Designing a nanobody against a DUF2141 protein

The target is a DUF2141 domain-containing protein from the Bacteroidota/Chlorobiota group.

Target sequence: MKRQFLSILFLLFFVGVFSQTHSLTLEIKGCDNSGGNLMIAGFKGAKDFNKKENSAFNKSEKVENSTLKLSFHNIEEGDYAIAIYHDQNLDNKLNLNQIGIPIEGFGFSGNYSIFKRPKFKDCSFTIRNDTTIVINMHYLWN

Starting nanobody: EVQLVESGGGLVQAGGSLRLSCVASGINIKNNQLAWYRQPPGNERDWVATIIGDITEYADSVKGRFTVSRDNAKNTLYLQMNSLEPEDTATYYCWDQGLDIWGQGTLVTVSS

Predicted structure:
């Protein structure tokens, strides 16, 4: 009898197996419908967000409308911040540590100031269930 | 290679003035969002002022005393600091939003 007390161990194992993941839906508003791509990345933590490195998820999306709606699946629970930039003049290989030249538009999750460097604390939101967030794009002078 | 180089820091008595410069190379700053930050000894880097096109914004602690400007022909960002107080003592950095790059900083010390 392989340790029927292994039942105790299987309980601990099952707790680990029941980790929850969720869907995140982004509604991105105010896009300049002049073409190009949105480069979207989500970061789990201040270190990665502040450096724009090691995104937890990312996507590049062609801009065809002033509003874009897209989803990410299988997202672990936690606090995240999202950075978006619109690259009109792009190569399709831009990663998010190349907040590129020229940058014509940007957006972040949360409640941040367009005059300051965004901090994770000001941009973060919590995923505990299927979540929808709205991100507004800003196009500052040209 | 893109660089931002600050200069103009130094020791000044309270009530005095300094003008900081941030010379950019490798980019044209004409259309960039640029800002000044400062890091007081033992503290976090704090926002001071931002310029976007012709729009300027300031931290409450420096409004009316500091003026941010730029000279596109010299590819240079300026910070005019008047009525300096000992609390203005810090290393001052310029920041380019588009590239998310910093200069190396210039130290301003305001003595009482």
């Amino acid at each position: 009898m392989k340790r029927q007390f292994l039942s105790i161990l299987f309980l601990l194992f099952f707790v680990g197996v029941f980790s929850q993941t969720h869907s995140l839906t982004l509604e991105i508003k105010g896009c300049d419908n002049s073409g190009g791509n949105l480069m979207i990345a989500g970061f789990k933590g201040a270190k990665d967000f502040n450096k724009k490195e090691n995104s937890a998820f990312n996507k590049s999306e062609k801009v065809e409308n002033s509003t874009l709606k897209l989803s990410f699946h299988n997202i672990e629970e936690g606090d995240y911040a999202i950075a978006i930039y619109h690259d009109q003049n792009l190569d399709n290989k831009l990663n998010l540590n190349q907040i590129g030249i020229p940058i014509e538009g940007f957006g972040f999750s949360g409640n941040y100031s367009i005059f300051k460097r965004p901090k994770f604390k000001d941009c973060s939101f919590t995923i505990r269930n299927d979540t929808t967030i709205v991100i507004n794009m800003h196009y500052l002078w040209n | 290679e893109v660089q931002l180089v600050e200069s103009g820091g130094g020791l000044v008595q309270a009530g005095g003035s300094l003008r900081l410069s941030c010379v950019a190379s490798g980019i044209n700053i004409k259309n960039n969002q640029l800002a000044w930050y400062r890091q007081p000894p033992g503290n976090e880097r704090d926002w001071v002022a931002t310029i976007i096109g012709d729009i300027t914004e300031y931290a409450d602690s420096v409004k009316g005393r500091f003026t941010v400007s730029r000279d596109n022909a010299k590819n240079t960002l300026y910070l005019q600091m008047n009525s300096l107080e000992p609390e203005d003592t810090a290393t001052y950095y310029c920041w380019d939003q588009g590239l998310d790059i910093w200069g190396q900083g210039t130290l301003v010390t305001v003595s009482s």

The site centers on a target loop, I114 to R117. The nanobody's Q33, Y37, W47 and T50 hydrogen-bond to its backbone, while others pack against its side chains. Numbering is sequential along each chain, without an antibody scheme.

All structures and binding outcomes here are computed, not measured. Each round makes substitutions in the parent, the best design so far.

Round 1 tries N31D+T50I. N31 in CDR1 grazes target W141 and N142; T50 in CDR2 packs against target F115 and hydrogen-bonds to its backbone. Does the variant bind more tightly?

Prediction: No, binding is far weaker, and the parent stays. No reliable pose emerges. Isoleucine lacks threonine's hydroxyl, so a lost hydrogen bond is a plausible cause, though D31 may contribute.

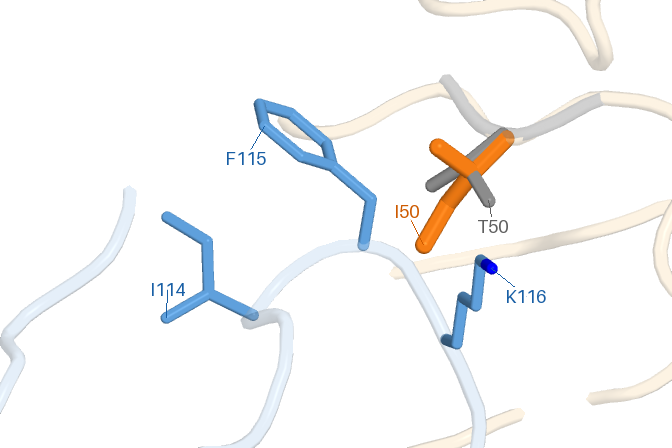
T50I overlaid on the parent's pose near target I114, F115 and K116, with the old side chain gray, the new one orange and target residues blue. In every panel, a dashed line is a polar contact in that particular model; the description keeps to bonds found in a majority of the models.

Round 2 tries Q97R+G98A in CDR3. Q97 brushes target F106, and G98 brushes target I99 and I103. True or false: this weakens binding.

Prediction: False, it strengthens, and this becomes the parent. The pose shifts. R97 packs against target F106 and hydrogen-bonds to the backbone of I114 and K116, while A98 grazes target L94. Arginine's reach probably helps, though the substitutions are not tested separately.

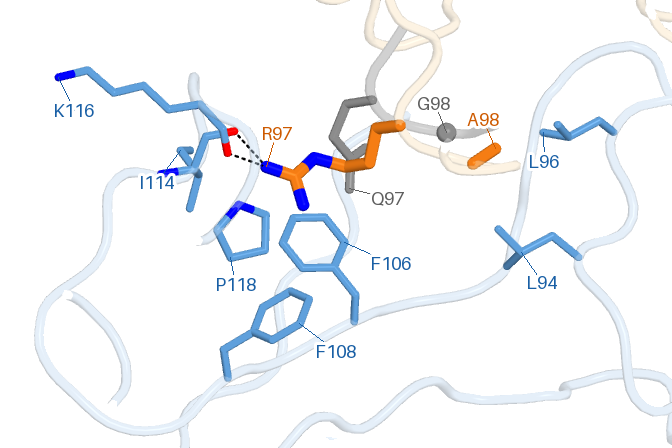
Q97R+G98A near target L94, F106, I114 and K116.

Round 3 tries N31F+D96F. N31 lightly touches target I101 and W141; D96 in CDR3 has no lasting contact. Good idea or bad idea for binding?

Prediction: Neither, really. Binding holds steady and the parent stays. Neither phenylalanine finds a stable partner, which likely explains why the added hydrophobic surface earns nothing.

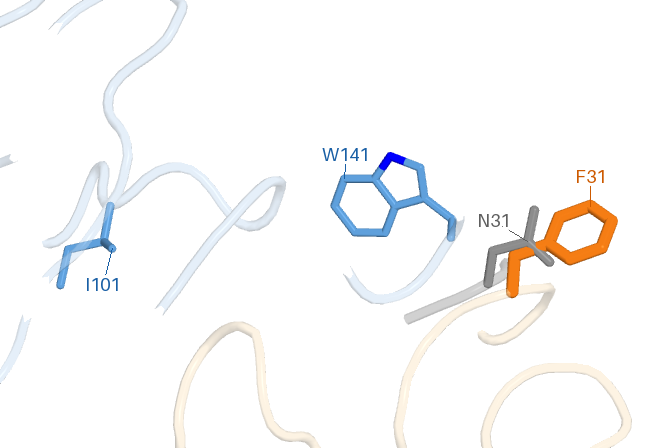
N31F near target I101 and W141.

Round 4 tries K30E+E57K+R97F. K30 in CDR1 grazes target G100, E57 in CDR2 rests on target F115, and R97 has its F106 contact and two backbone bonds. Is binding tighter?

Prediction: No, it is weaker, so the parent stays. The pose shifts, E30 loses touch, and K57 still rests on F115. F97 trades the hydrogen bonds for packing against target I103, F106, F108 and P118. That trade or either charge reversal could be responsible.

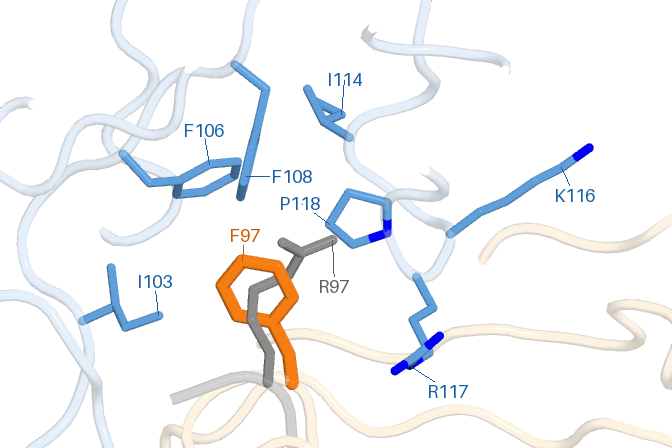
R97F among target I103, F106, F108 and P118.

Round 5 tries T50Y+A98G. T50 holds target F115 by packing and a backbone bond, and A98 skims target L94. True or false: the binder becomes weaker.

Prediction: True, much weaker, with no dependable pose. The parent stays. Tyrosine has a hydroxyl, but at the end of a large ring, probably too far out to replace threonine's. Restoring glycine may also loosen CDR3.

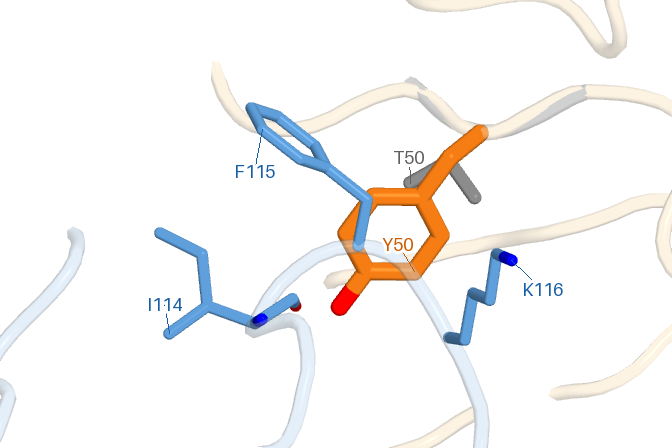
T50Y overlaid on the parent's pose beside target I114, F115 and K116.

Round 6 tries T50Y+W95Y+L99W. Besides T50's hold on target F115, this involves two CDR3 contacts: W95 against target K116 and R117, and L99 against target L96. Good idea or bad?

Prediction: Bad idea; binding drops sharply and the parent stays. Again no convincing pose forms. Every variant replacing T50 has fared this way, suggesting a need for a small hydrogen-bonding side chain, although T50 never changes alone.

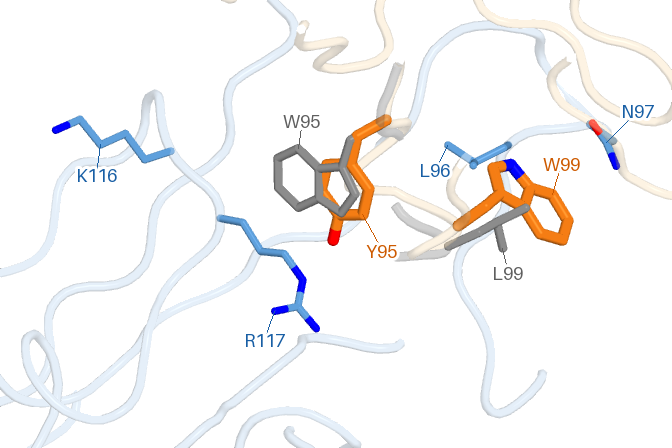
W95Y and L99W overlaid on the parent's pose near target L96, K116 and R117.

Round 7 tries G53K+R97F. G53 in CDR2 has no regular contact; R97 lies on target F106 and bonds to the I114 and K116 backbone. Does the variant bind more tightly?

Prediction: Yes, and it becomes the parent. K53 packs against target W141 and hydrogen-bonds to the N142 backbone. F97 nestles among target F106, F108, P118 and W141, a nonpolar patch suited to a ring. Since round 4 also had R97F, the accompanying substitutions evidently matter.

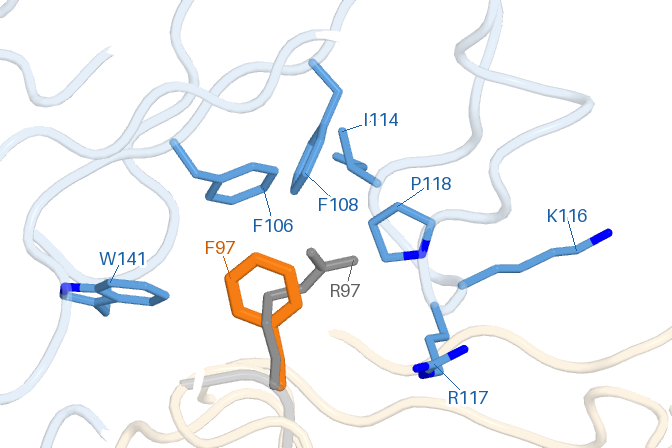
R97F among target F106, F108, P118 and W141.

Round 8 tries K53R+W95D. K53 engages target W141 and N142, and W95 lies against target K116 and R117. True or false: binding weakens.

Prediction: True, by a wide margin, so the parent stays. R53 keeps W141 but loses the N142 bond. D95 forms a salt bridge with R117, and binder D96's backbone also bonds to it. However, the pose shifts: Q33 loses its bond to target I114, and F97 leaves F106 and F108 for F115 and K116. A charge pair seemingly cannot replace tryptophan's broad packing, though R53 may share the blame.

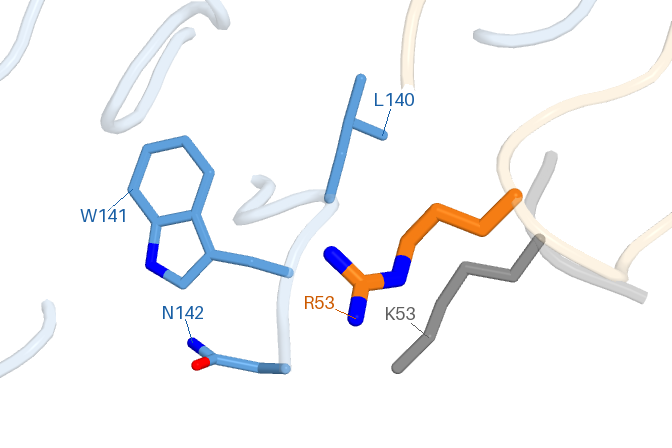
K53R beside target L140, W141 and N142.

Round 9 tries N32R+Q33F+I52V. In CDR1, N32 has no lasting contact and Q33 bonds to the target's I114 backbone; I52 in CDR2 packs against target F115 and L140. Good idea or bad?

Prediction: Good idea, affinity rises, and this becomes the parent. F33 packs against target F106, F115, L140 and W141. V52 keeps isoleucine's partners and adds W141, which R32 grazes. Binder N31's backbone now bonds to W141, K53 loses its N142 bond, and F97 exchanges target P118 for Y85. A fuller hydrophobic cluster probably outweighs the lost bonds, though no substitution is isolated.

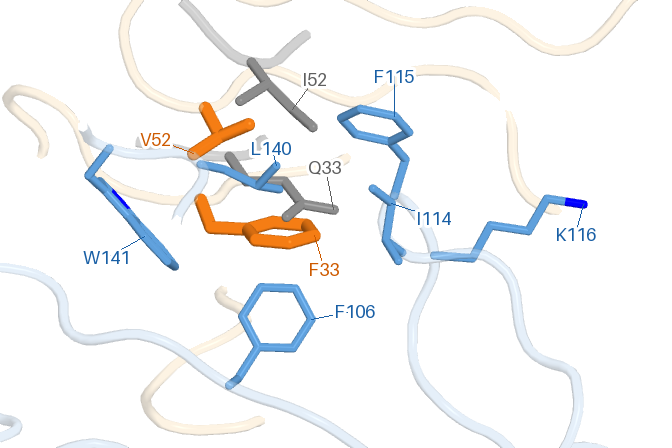
Q33F and I52V among target F106, F115, L140 and W141.

Round 10 tries N28T+I55K. N28 in CDR1 has no stable partner, and I55 in CDR2 rests on target F115. Is binding tighter?

Prediction: No, it is essentially unchanged, and the parent stays. T28 packs against target I99, while K55 leaves F115 to hydrogen-bond with the target backbone at L140 and N142. Gains and losses may cancel.

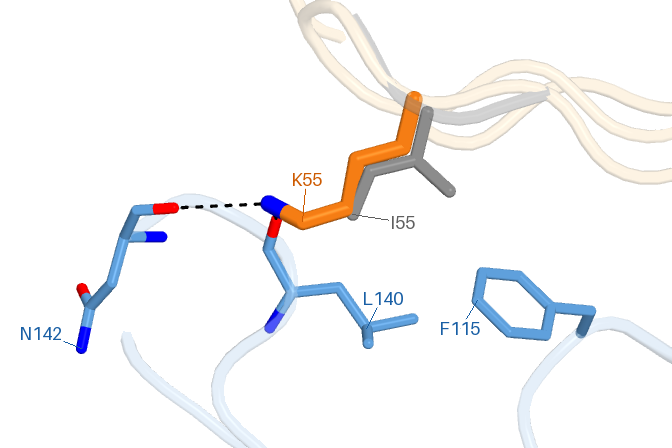
I55K near target F115, L140 and N142.

Round 11 tries N31Y+I55K. N31 bonds through its backbone to target W141, and I55 again starts on target F115. True or false: this weakens binding.

Prediction: False; binding barely shifts, and the parent stays. Y31 preserves the backbone bond, and K55 again reaches target L140 and N142. Position 55 appears able to serve through either packing or hydrogen bonding.

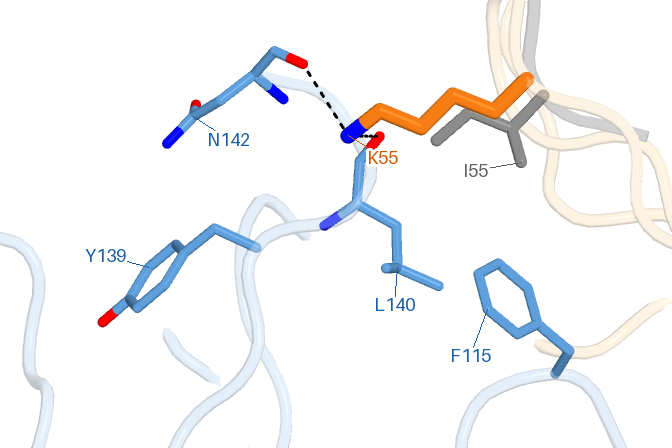
I55K near target F115, Y139, L140 and N142.

Round 12 tries K30S+N31Y. K30 has no persistent contact, and N31 has its backbone bond to target W141. Good idea or bad?

Prediction: Neither. Binding holds steady, so the parent stays. S30 finds no partner and Y31 keeps the bond, presumably because a main-chain interaction depends little on the side chain.

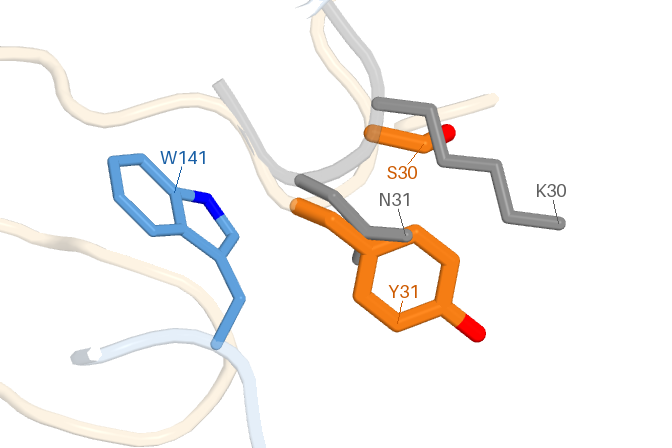
K30S+N31Y near target W141.

Round 13 tries R32G+I55M+D100E. R32 grazes target W141, I55 rests on target F115, and D100 in CDR3 forms a salt bridge with target R117. Does the variant bind more tightly?

Prediction: No, binding is weaker, and the parent stays. G32 still grazes W141, and M55 moves to target L140. E100 abandons R117 for a salt bridge with target K52 and a hydrogen bond to Y85, while binder W95 loses target K116. The longer acid may unsettle the grip on the loop, though the other substitutions could contribute.

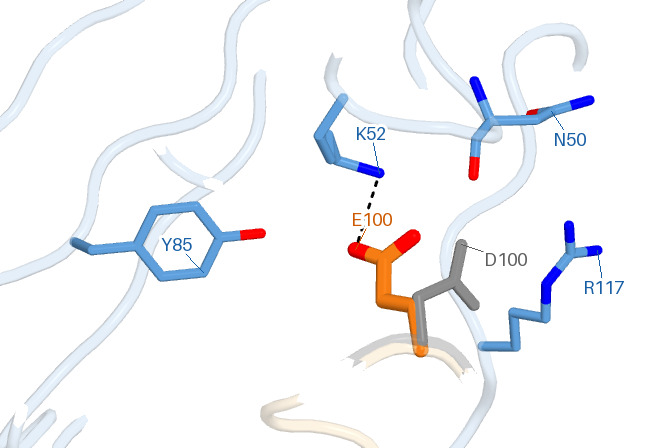
D100E near target K52, Y85 and R117.

Round 14 tries N28S+F97Y+D100T. N28 lacks a regular contact, F97 sits among target Y85, F106, F108 and W141, and D100 pairs with target R117. True or false: the binder weakens.

Prediction: True, greatly, and the parent stays. No trustworthy pose remains to inspect. Threonine cannot form the salt bridge, and tyrosine would bring a hydroxyl into largely nonpolar surroundings; either could be costly.

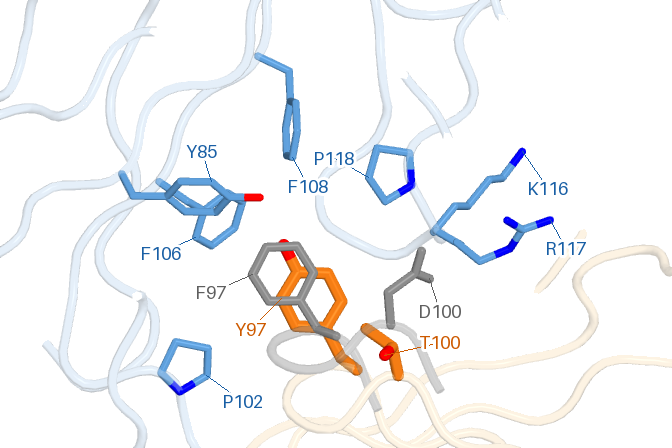
F97Y and D100T overlaid on the parent's pose near target Y85, F106, F108 and R117.

Round 15 tries E57F+L99A. E57 packs against target F115, and L99 skims target L96. Good idea or bad?

Prediction: Bad idea; binding drops and the parent stays. F57 still meets F115, and A99 brushes target L96 and N97. Binder W47 gains packing on F115, but I55 loses it, and N31's bond to target W141 disappears. The ring may crowd its neighbors, though the contacts leave the cause unsettled.

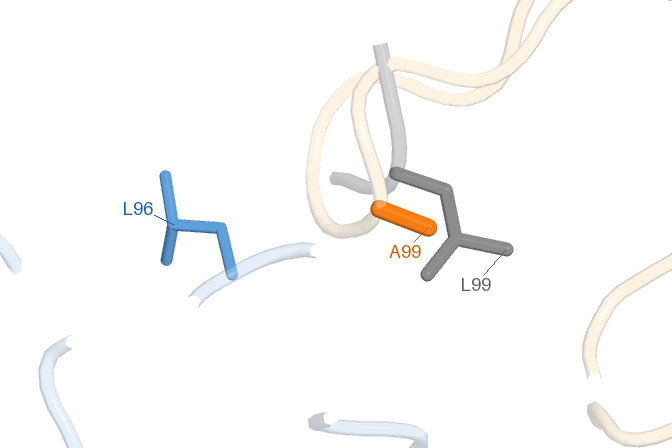
L99A beside target L96.

The best design comes from round 9 and is predicted to bind far better than the start, with a confidently modelled interface. It carries N32R+Q33F+I52V+G53K+Q97F+G98A.

Final nanobody: EVQLVESGGGLVQAGGSLRLSCVASGINIKNRFLAWYRQPPGNERDWVATIVKDITEYADSVKGRFTVSRDNAKNTLYLQMNSLEPEDTATYYCWDFALDIWGQGTLVTVSS

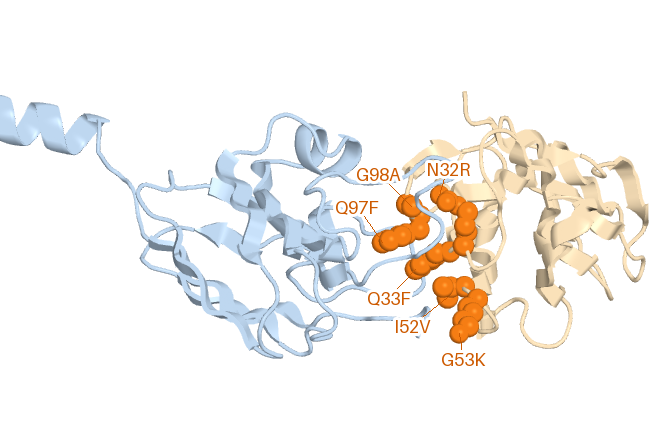
The whole final complex, with the target pale blue, the binder pale orange and side chains that differ from the start as orange spheres.

For this target, the predictions favor a hydrophobic cluster beside a polar grip on the loop. Phenylalanines at binder positions 33 and 97, with a small aliphatic residue at 52, cover target Y85, F106, F108, F115, L140 and W141. Binder K53 packs against W141 and bonds to its backbone. Along the loop, binder Y37, W47 and T50 supply hydrogen bonds, W95 and W102 pack against target R117, and the short acid D100 pairs with its charge.

Binder positions 28, 30, 31 and 55 look more tolerant, accepting some changes without predicted gain. The predictions argue against enlarging T50, replacing W95 or D100, adding a hydroxyl to F97, or altering E57, with the caution that each was tested only alongside other substitutions.